The site on this Hpt domain-containing protein poses a mixed chemical problem. Its helices expose leucine, isoleucine, phenylalanine and methionine alongside glycines and charges of both signs, so a binder must cover a greasy surface without stranding the polar groups around it. Every structure and every effect on binding described here comes from computation, not experiment.

Target: MTNYSMTPISQPDPEIFALLEDLWKRHLPVTRERLDLLQQAVQMAVAGSLDETKRDEAQTVAHKLAGNLGMFGYREAGEIAGEIEHHFKTLVPSAANELSTYMQRLLASLDGHI

Starting nanobody: QVQLVETGGGSVQAGDSLTLSCAASERIDRAEFMGWYRQVPGKEREPVAALLWDGGKKNYADSVEGRFTISRDNAKNTMYLRMSSLKPEDTAVYYCAALETESPNNVDNYWGQGTQVTVSS

Co-folded model of the target and the binder:
């Protein structure tokens, strides 16, 4: 028995979304490196061992991720990355566990796309 | 550090035309992608028009196809969005964006601060 999909008259515009998806996939290695860097910085913050240089680096990477994820249509992930940036900018010891929670949410929001 | 600045927004009537400009503070010779996005209050930011560096290939959202034209003037370090036959549903904040690649592992993205376009019926 053969199932035929009757094509809808209206289709998503493949040109602009296909372009963005291709660029996303092309730059996945950089995205993964940025996520790894953030995860390491969060672990250091929880352990109380994050120095100012690594905090500043993590803030910058989170900023870049937020803009990058938004550009490729990952709105929720981009917003979470922006919250991570904010917490690194104003980091106090009591906020380290919130960072860990945001980091877990960021990774979950990208599951299946990274 | 590249900064993108949008200008040319404003209030117009349905059927009018506007041209938006996106000026970059430095040369972006390595821009792999340049594009325009828009955001209606309460909605998600959506892509509107895109331009690839390597071939000048232009892509548009269905809602603006045939009415909007993206272009670039490399001598002025500026990208444009010519919008014609404007409709009230084109009312939004318009953002320009660029993806710059120095090497496969050195990728930067830039956003402008946005310019308001308001189209009255």

Numbering is sequential along each chain, not by an antibody scheme. At the start, binder F33, P47, A50 and L52 cover the target's hydrophobic stretch from I16 to L23, while binder Y37, L99 and W111 gather around target M71. Binder E32, E44 and D108 pair with target R26, R75 and K64, respectively.

N59R+N109S likely favors complex formation, by prediction. In CDR3, N109 only rests against target G67, N68 and M71, whereas the smaller serine also hydrogen-bonds to N68 and the G67 backbone. In CDR2, R59 keeps target I16 and trades E15 for L19. The new hydrogen bonds are a plausible cause, though the mutations arrive together. Both enter the running best.

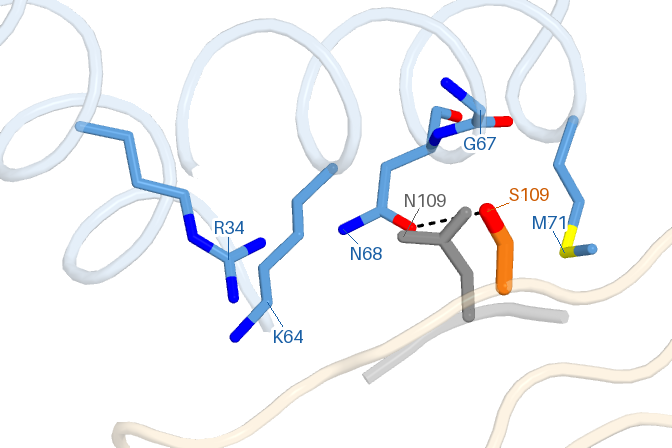
N109S beside target G67, N68 and M71, with the old side chain gray, the new one orange and target residues blue. In every panel, a dashed line is a polar contact in that particular model; the text goes by what most predictions agree on, which may be fewer bonds.

Per the model, L52I+L99H+D108S probably impairs recognition of the target severely. I52 still meets target L19. In CDR3, H99 reaches target L23 and H27 but sets a polar ring against M71 and F72, while S108 gives up salt bridges to target R34 and K64. Either change could outweigh a new bridge from binder R59 to target E15.

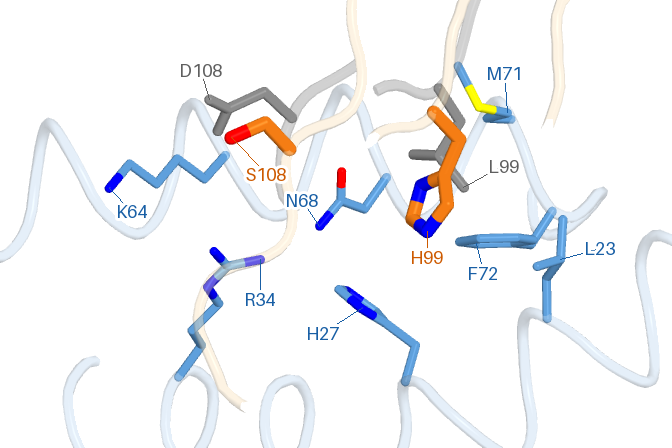
L99H+D108S with target H27, R34, K64, M71 and F72.

E32F+S109A is flagged as probably far looser than the running best in the model. In CDR1, F32 stays on target L23 but cannot reproduce glutamate's salt bridge to R26 or hydrogen bond to H27. A109 lacks the hydroxyl that serine offers target G67 and N68. Both positions keep their packing, which points to lost polar bonds as the cost.

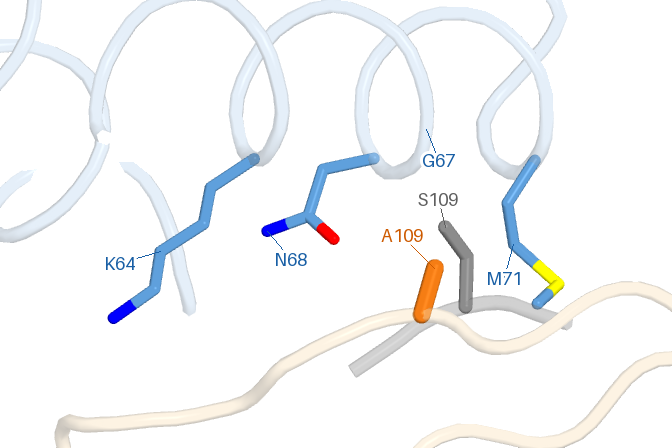
S109A with target G67, N68 and M71.

In the R59Y+A97Y mutant, the predicted interaction with the target is weakened. Y59 adds contact with target E15, and Y97, at the base of CDR3, presses on target M71, which alanine only grazes. However, binder L99 loses target F72 and binder S109 loses its bond to target G67, suggesting that added bulk unsettles the neighbors.

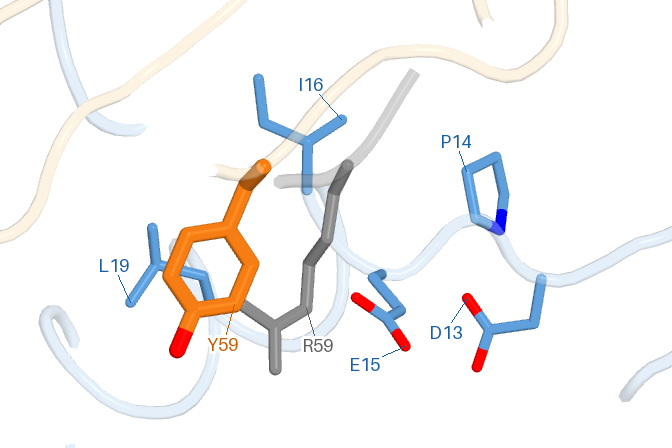
R59Y with target E15, I16 and L19.

Against the target, the R59H+N105L form is predicted to perform on a par with the running best. Histidine covers target I16 and L19 as arginine does. In CDR3, L105 remains as marginal to target V30, E33 and R34 as asparagine. Neither mutation is kept.

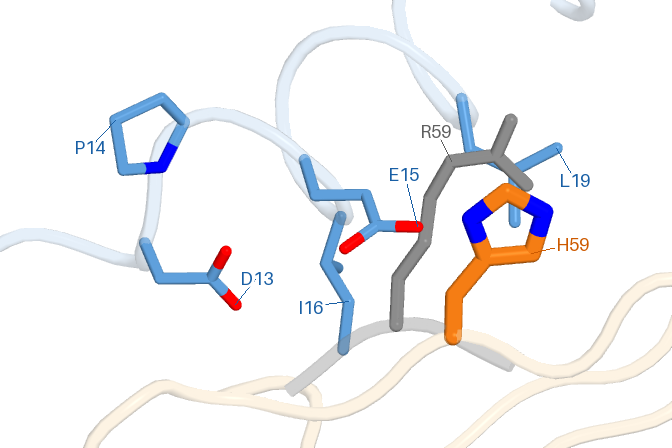
R59H with target E15, I16 and L19.

R59Q+Y110S likely leaves modelled complex formation unaffected. Q59 lies along target E15, I16 and L19, and CDR3 position 110 only skims target M71 with either side chain. The tyrosine ring appears dispensable at this interface, and the running best stands.

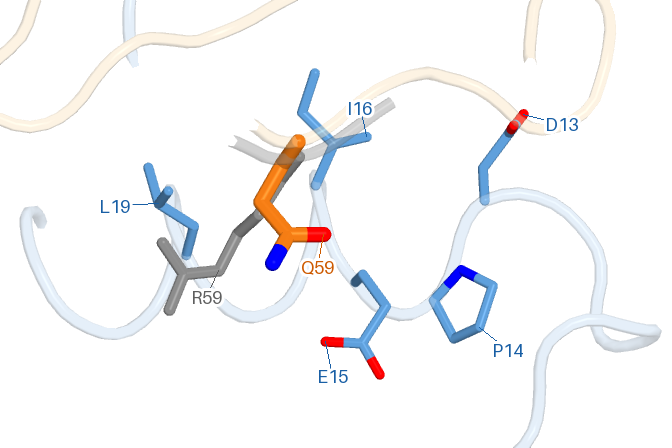
R59Q with target E15, I16 and L19.

Per the model, A98Q+S109R probably impairs recognition severely. The mutant cannot be placed reliably, so its contacts are unknown. Both mutations enlarge small CDR3 residues near target M71, and arginine plausibly cannot fit where serine approaches target G67 and N68.

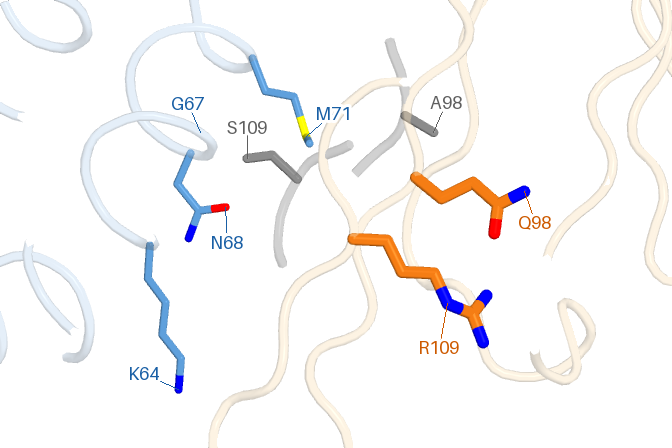
A98Q+S109R with target K64, G67, N68 and M71.

E32Y+L52V is flagged by the prediction as probably much looser than the running best. Y32 hydrogen-bonds to target R26, but the salt bridge and the bond to target H27 disappear. V52 retains target L19. A neutral hydrogen bond seems a poor substitute for the charge pair, although valine may share the blame.

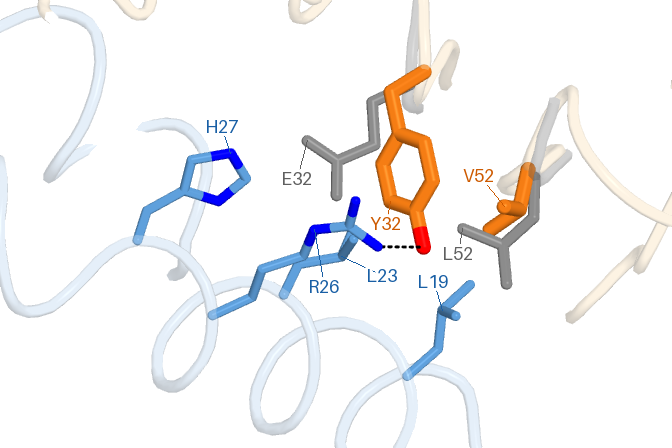
E32Y+L52V with target L19, L23, R26 and H27.

In the R59N+N105Y mutant, the computed interaction is preserved. N59 holds target I16 but loses L19, and Y105 merely brushes target V30 and E33. Neither is kept. Since restoring the original asparagine shows no clear cost, the earlier gain probably owes more to S109.

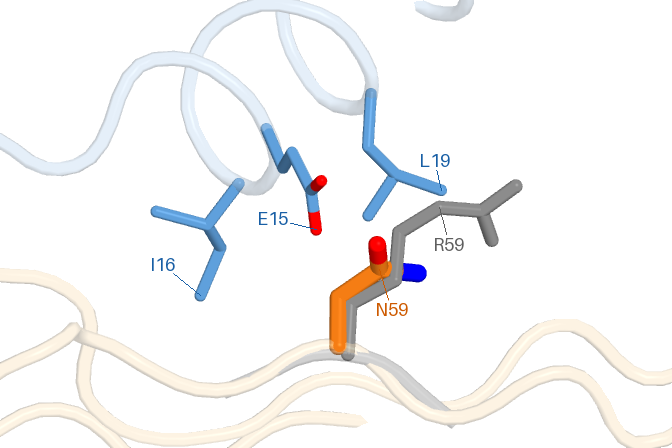
R59N with target E15, I16 and L19, the old binder superimposed on the new pose.

Against the target, the K58I+N105R form is predicted to perform better than the running best. CDR2 position 58 makes no consistent contact before or after. R105 turns a glancing approach into a salt bridge with target E33, supplying a charge that asparagine, leucine and tyrosine lack. That is the likelier explanation, though it is not isolated. Both mutations carry forward.

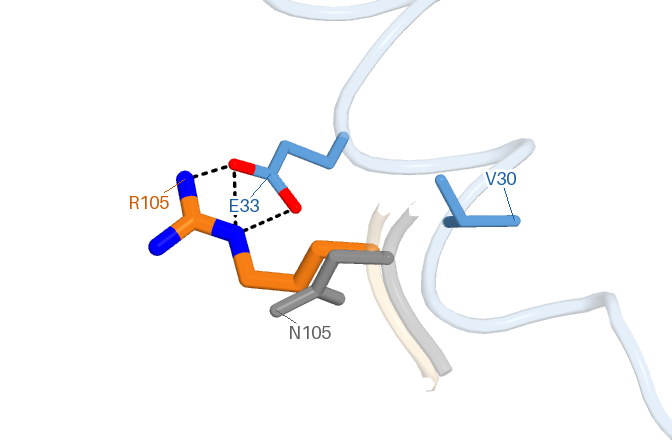
N105R with target V30 and E33.

L99R+R105S likely disfavors complex formation, by a large computed margin. S105 surrenders the bridge to target E33. R99 gains a hydrogen bond to target N68 but brings a charge against hydrophobic M71 and F72, and binder S109 loses backbone-mediated bonds to target G67 and N68. Both mutations plausibly hurt.

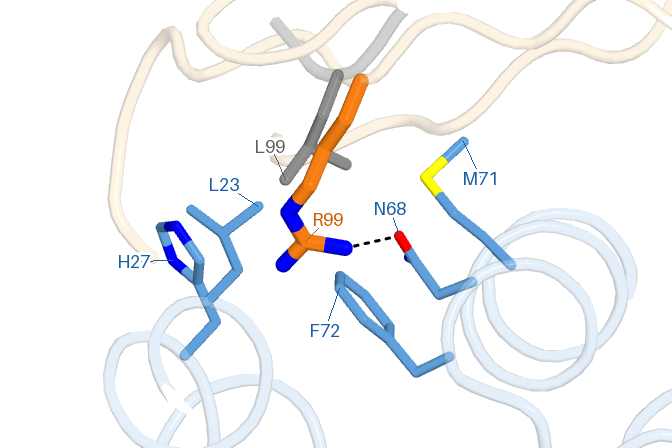
L99R with target H27, N68, M71 and F72.

Per the model, D29S+T101V+V107P probably impairs recognition of the target. CDR1 position 29 stays off the interface. In CDR3, V101 keeps target H27, while P107 retains valine's contacts and adds packing against target R34. The contacts do not explain this loss.

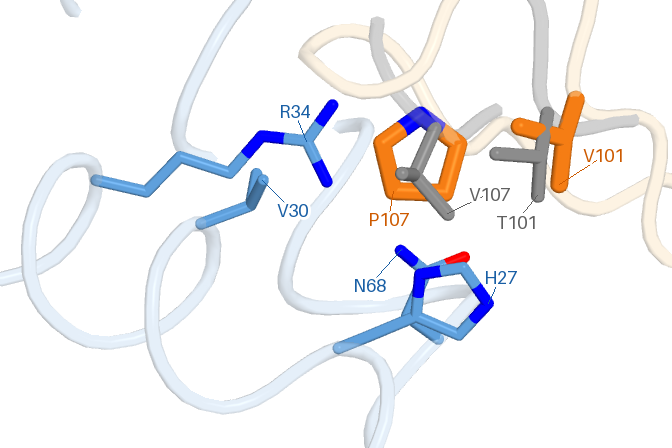
T101V+V107P with target H27, V30, R34 and N68.

R59N+L99R+S109T is flagged as probably far looser than the running best in the model. No dependable complex emerges. In the running best, R59 now bridges to target E15, which asparagine cannot do. Arginine again replaces a leucine in hydrophobic surroundings, and threonine's extra methyl may crowd target G67 and N68, but their shares cannot be separated.

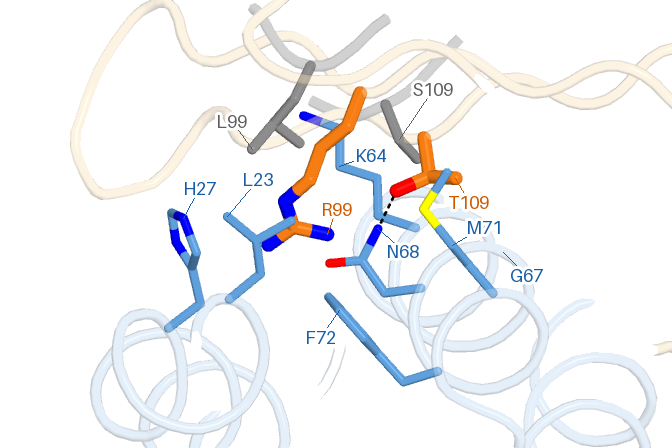
L99R+S109T with target L23, G67, N68, M71 and F72.

In the R59M+D108S+Y110A mutant, the predicted interaction is weakened. M59 touches target E15 and L19 without a salt bridge, and S108 loses the bridges to target R34 and K64. Position 110 stays peripheral and tolerates serine in an earlier mutant, so the missing charge pairs are the more likely cause.

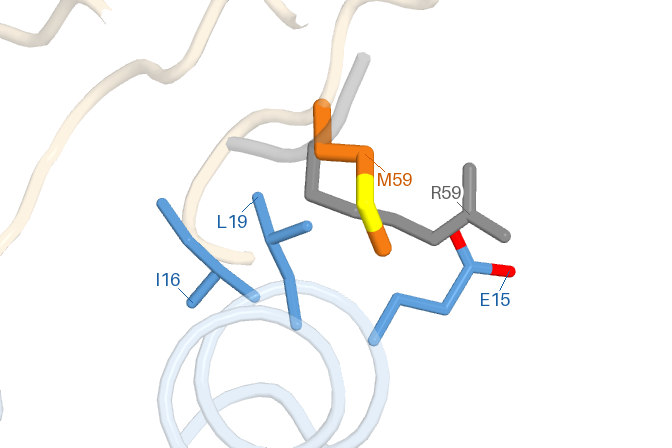
R59M with target E15, I16 and L19.

Against the target, the E32F+F33V+L99F form is expected to perform far worse than the running best. Its placement is too uncertain to read contacts from. The mutations remove the acid facing target R26, shrink the CDR1 ring spanning target L19, L20, L23 and M71, and enlarge the leucine beside target F72. Any of these could spoil the fit.

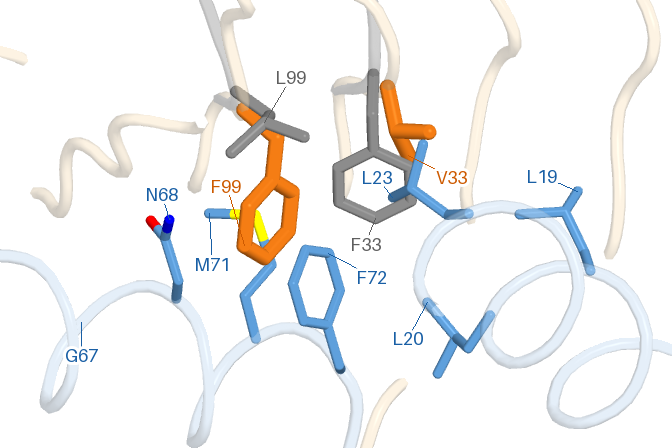
F33V+L99F with target L19, L20, L23, M71 and F72, the mutant superimposed on the earlier design's pose.

A98V+V107I+S109D likely disfavors modelled complex formation strongly. V98 still only grazes target M71, and I107 keeps target H27 and V30 but loses its backbone bond to N68. D109 forfeits serine's hydrogen bonds and its contact with target M71. A carboxylate is costly to strip of water, and here it apparently gets little in return.

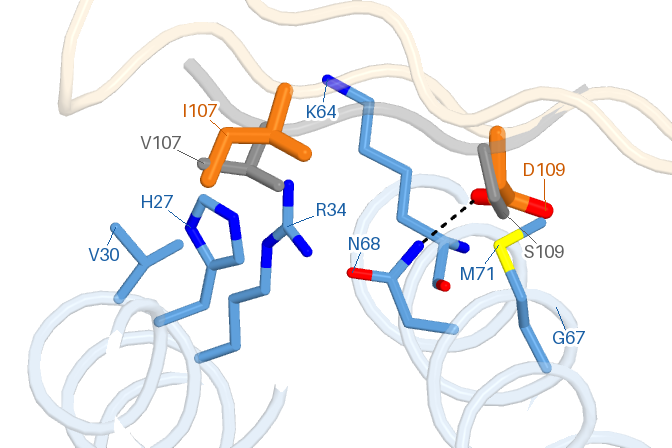
V107I+S109D with target H27, V30, G67, N68 and M71.

Per the model, E32D+D108S probably impairs recognition severely. D32 keeps the charge but, one methylene shorter, loses target R26 and L23 and scarcely reaches H27. S108 again abandons target R34 and K64. Reach seems to matter at binder position 32, although D108S accompanies other losses too.

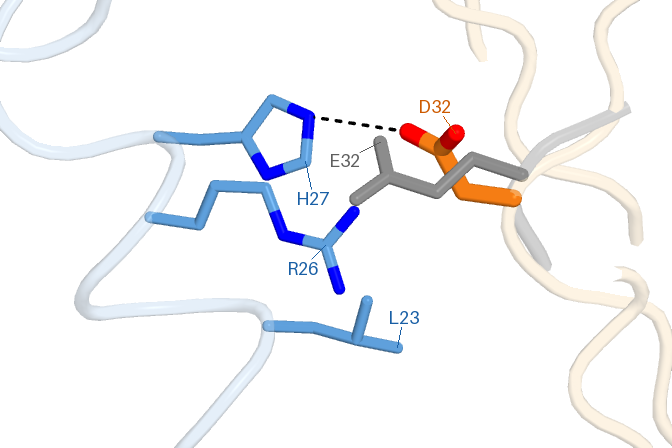
E32D with target L23, R26 and H27.

W53V+T101V+D108E is flagged by the prediction as probably tighter than the running best. CDR2 position 53 has no lasting target contact either way, and V101 meets target H27 as threonine does. E108 lies along target K64 and keeps that salt bridge, but drops the one to R34. Backbone bonds from binder V107 and S109 to target N68 also go. The longer acid may suit the lysine, but the contacts do not clearly explain the gain. All three mutations are kept.

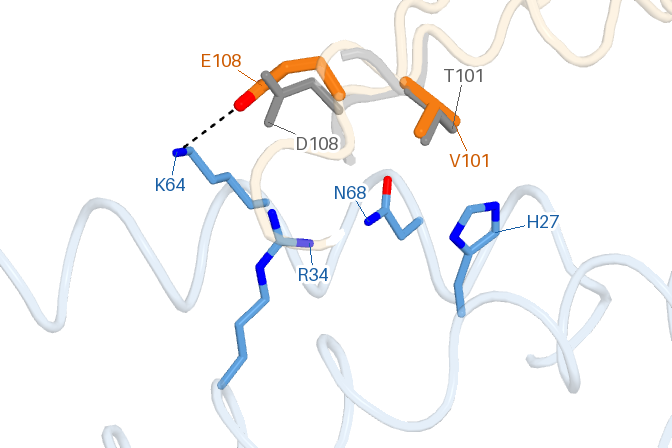
T101V+D108E with target H27, R34, K64 and N68.

The best design overall is W53V+K58I+N59R+T101V+N105R+D108E+N109S. Its interface is confidently modelled, and it is predicted to bind far better than the starting nanobody.

Final sequence: QVQLVETGGGSVQAGDSLTLSCAASERIDRAEFMGWYRQVPGKEREPVAALLVDGGKIRYADSVEGRFTISRDNAKNTMYLRMSSLKPEDTAVYYCAALEVESPRNVESYWGQGTQVTVSS

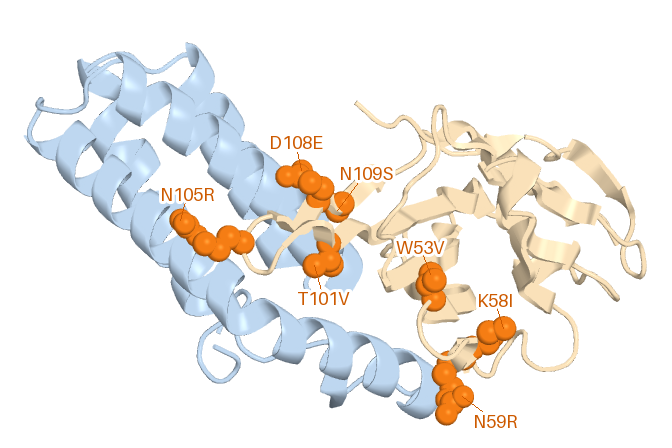
The final complex, with the target pale blue, the binder pale orange and side chains that differ from the start as orange spheres.

The predictions favor a hydrophobic center with well-matched charges around it. Binder F33, P47, A50, L52 and L99 cover the target's nonpolar surface, while framework Y37 and W111 bond to the backbone of target M71 and G67, and binder E44 pairs with target R75. Most of these are never varied, so their roles rest on contacts alone. Binder position 109 does best with serine, small enough to approach target G67 and able to hydrogen-bond to N68. The favored charges are glutamate at 32 for target R26 and H27, arginine at 105 for target E33, and an acid at 108 for target K64. Binder positions 59 and 110 appear more forgiving.

Because every mutant combines changes, single-position lessons remain inferences. Within that limit, the predictions argue against shortening or neutralizing binder E32, removing the acid at 108, placing polar or charged groups at 99, and adding bulk or charge at 109.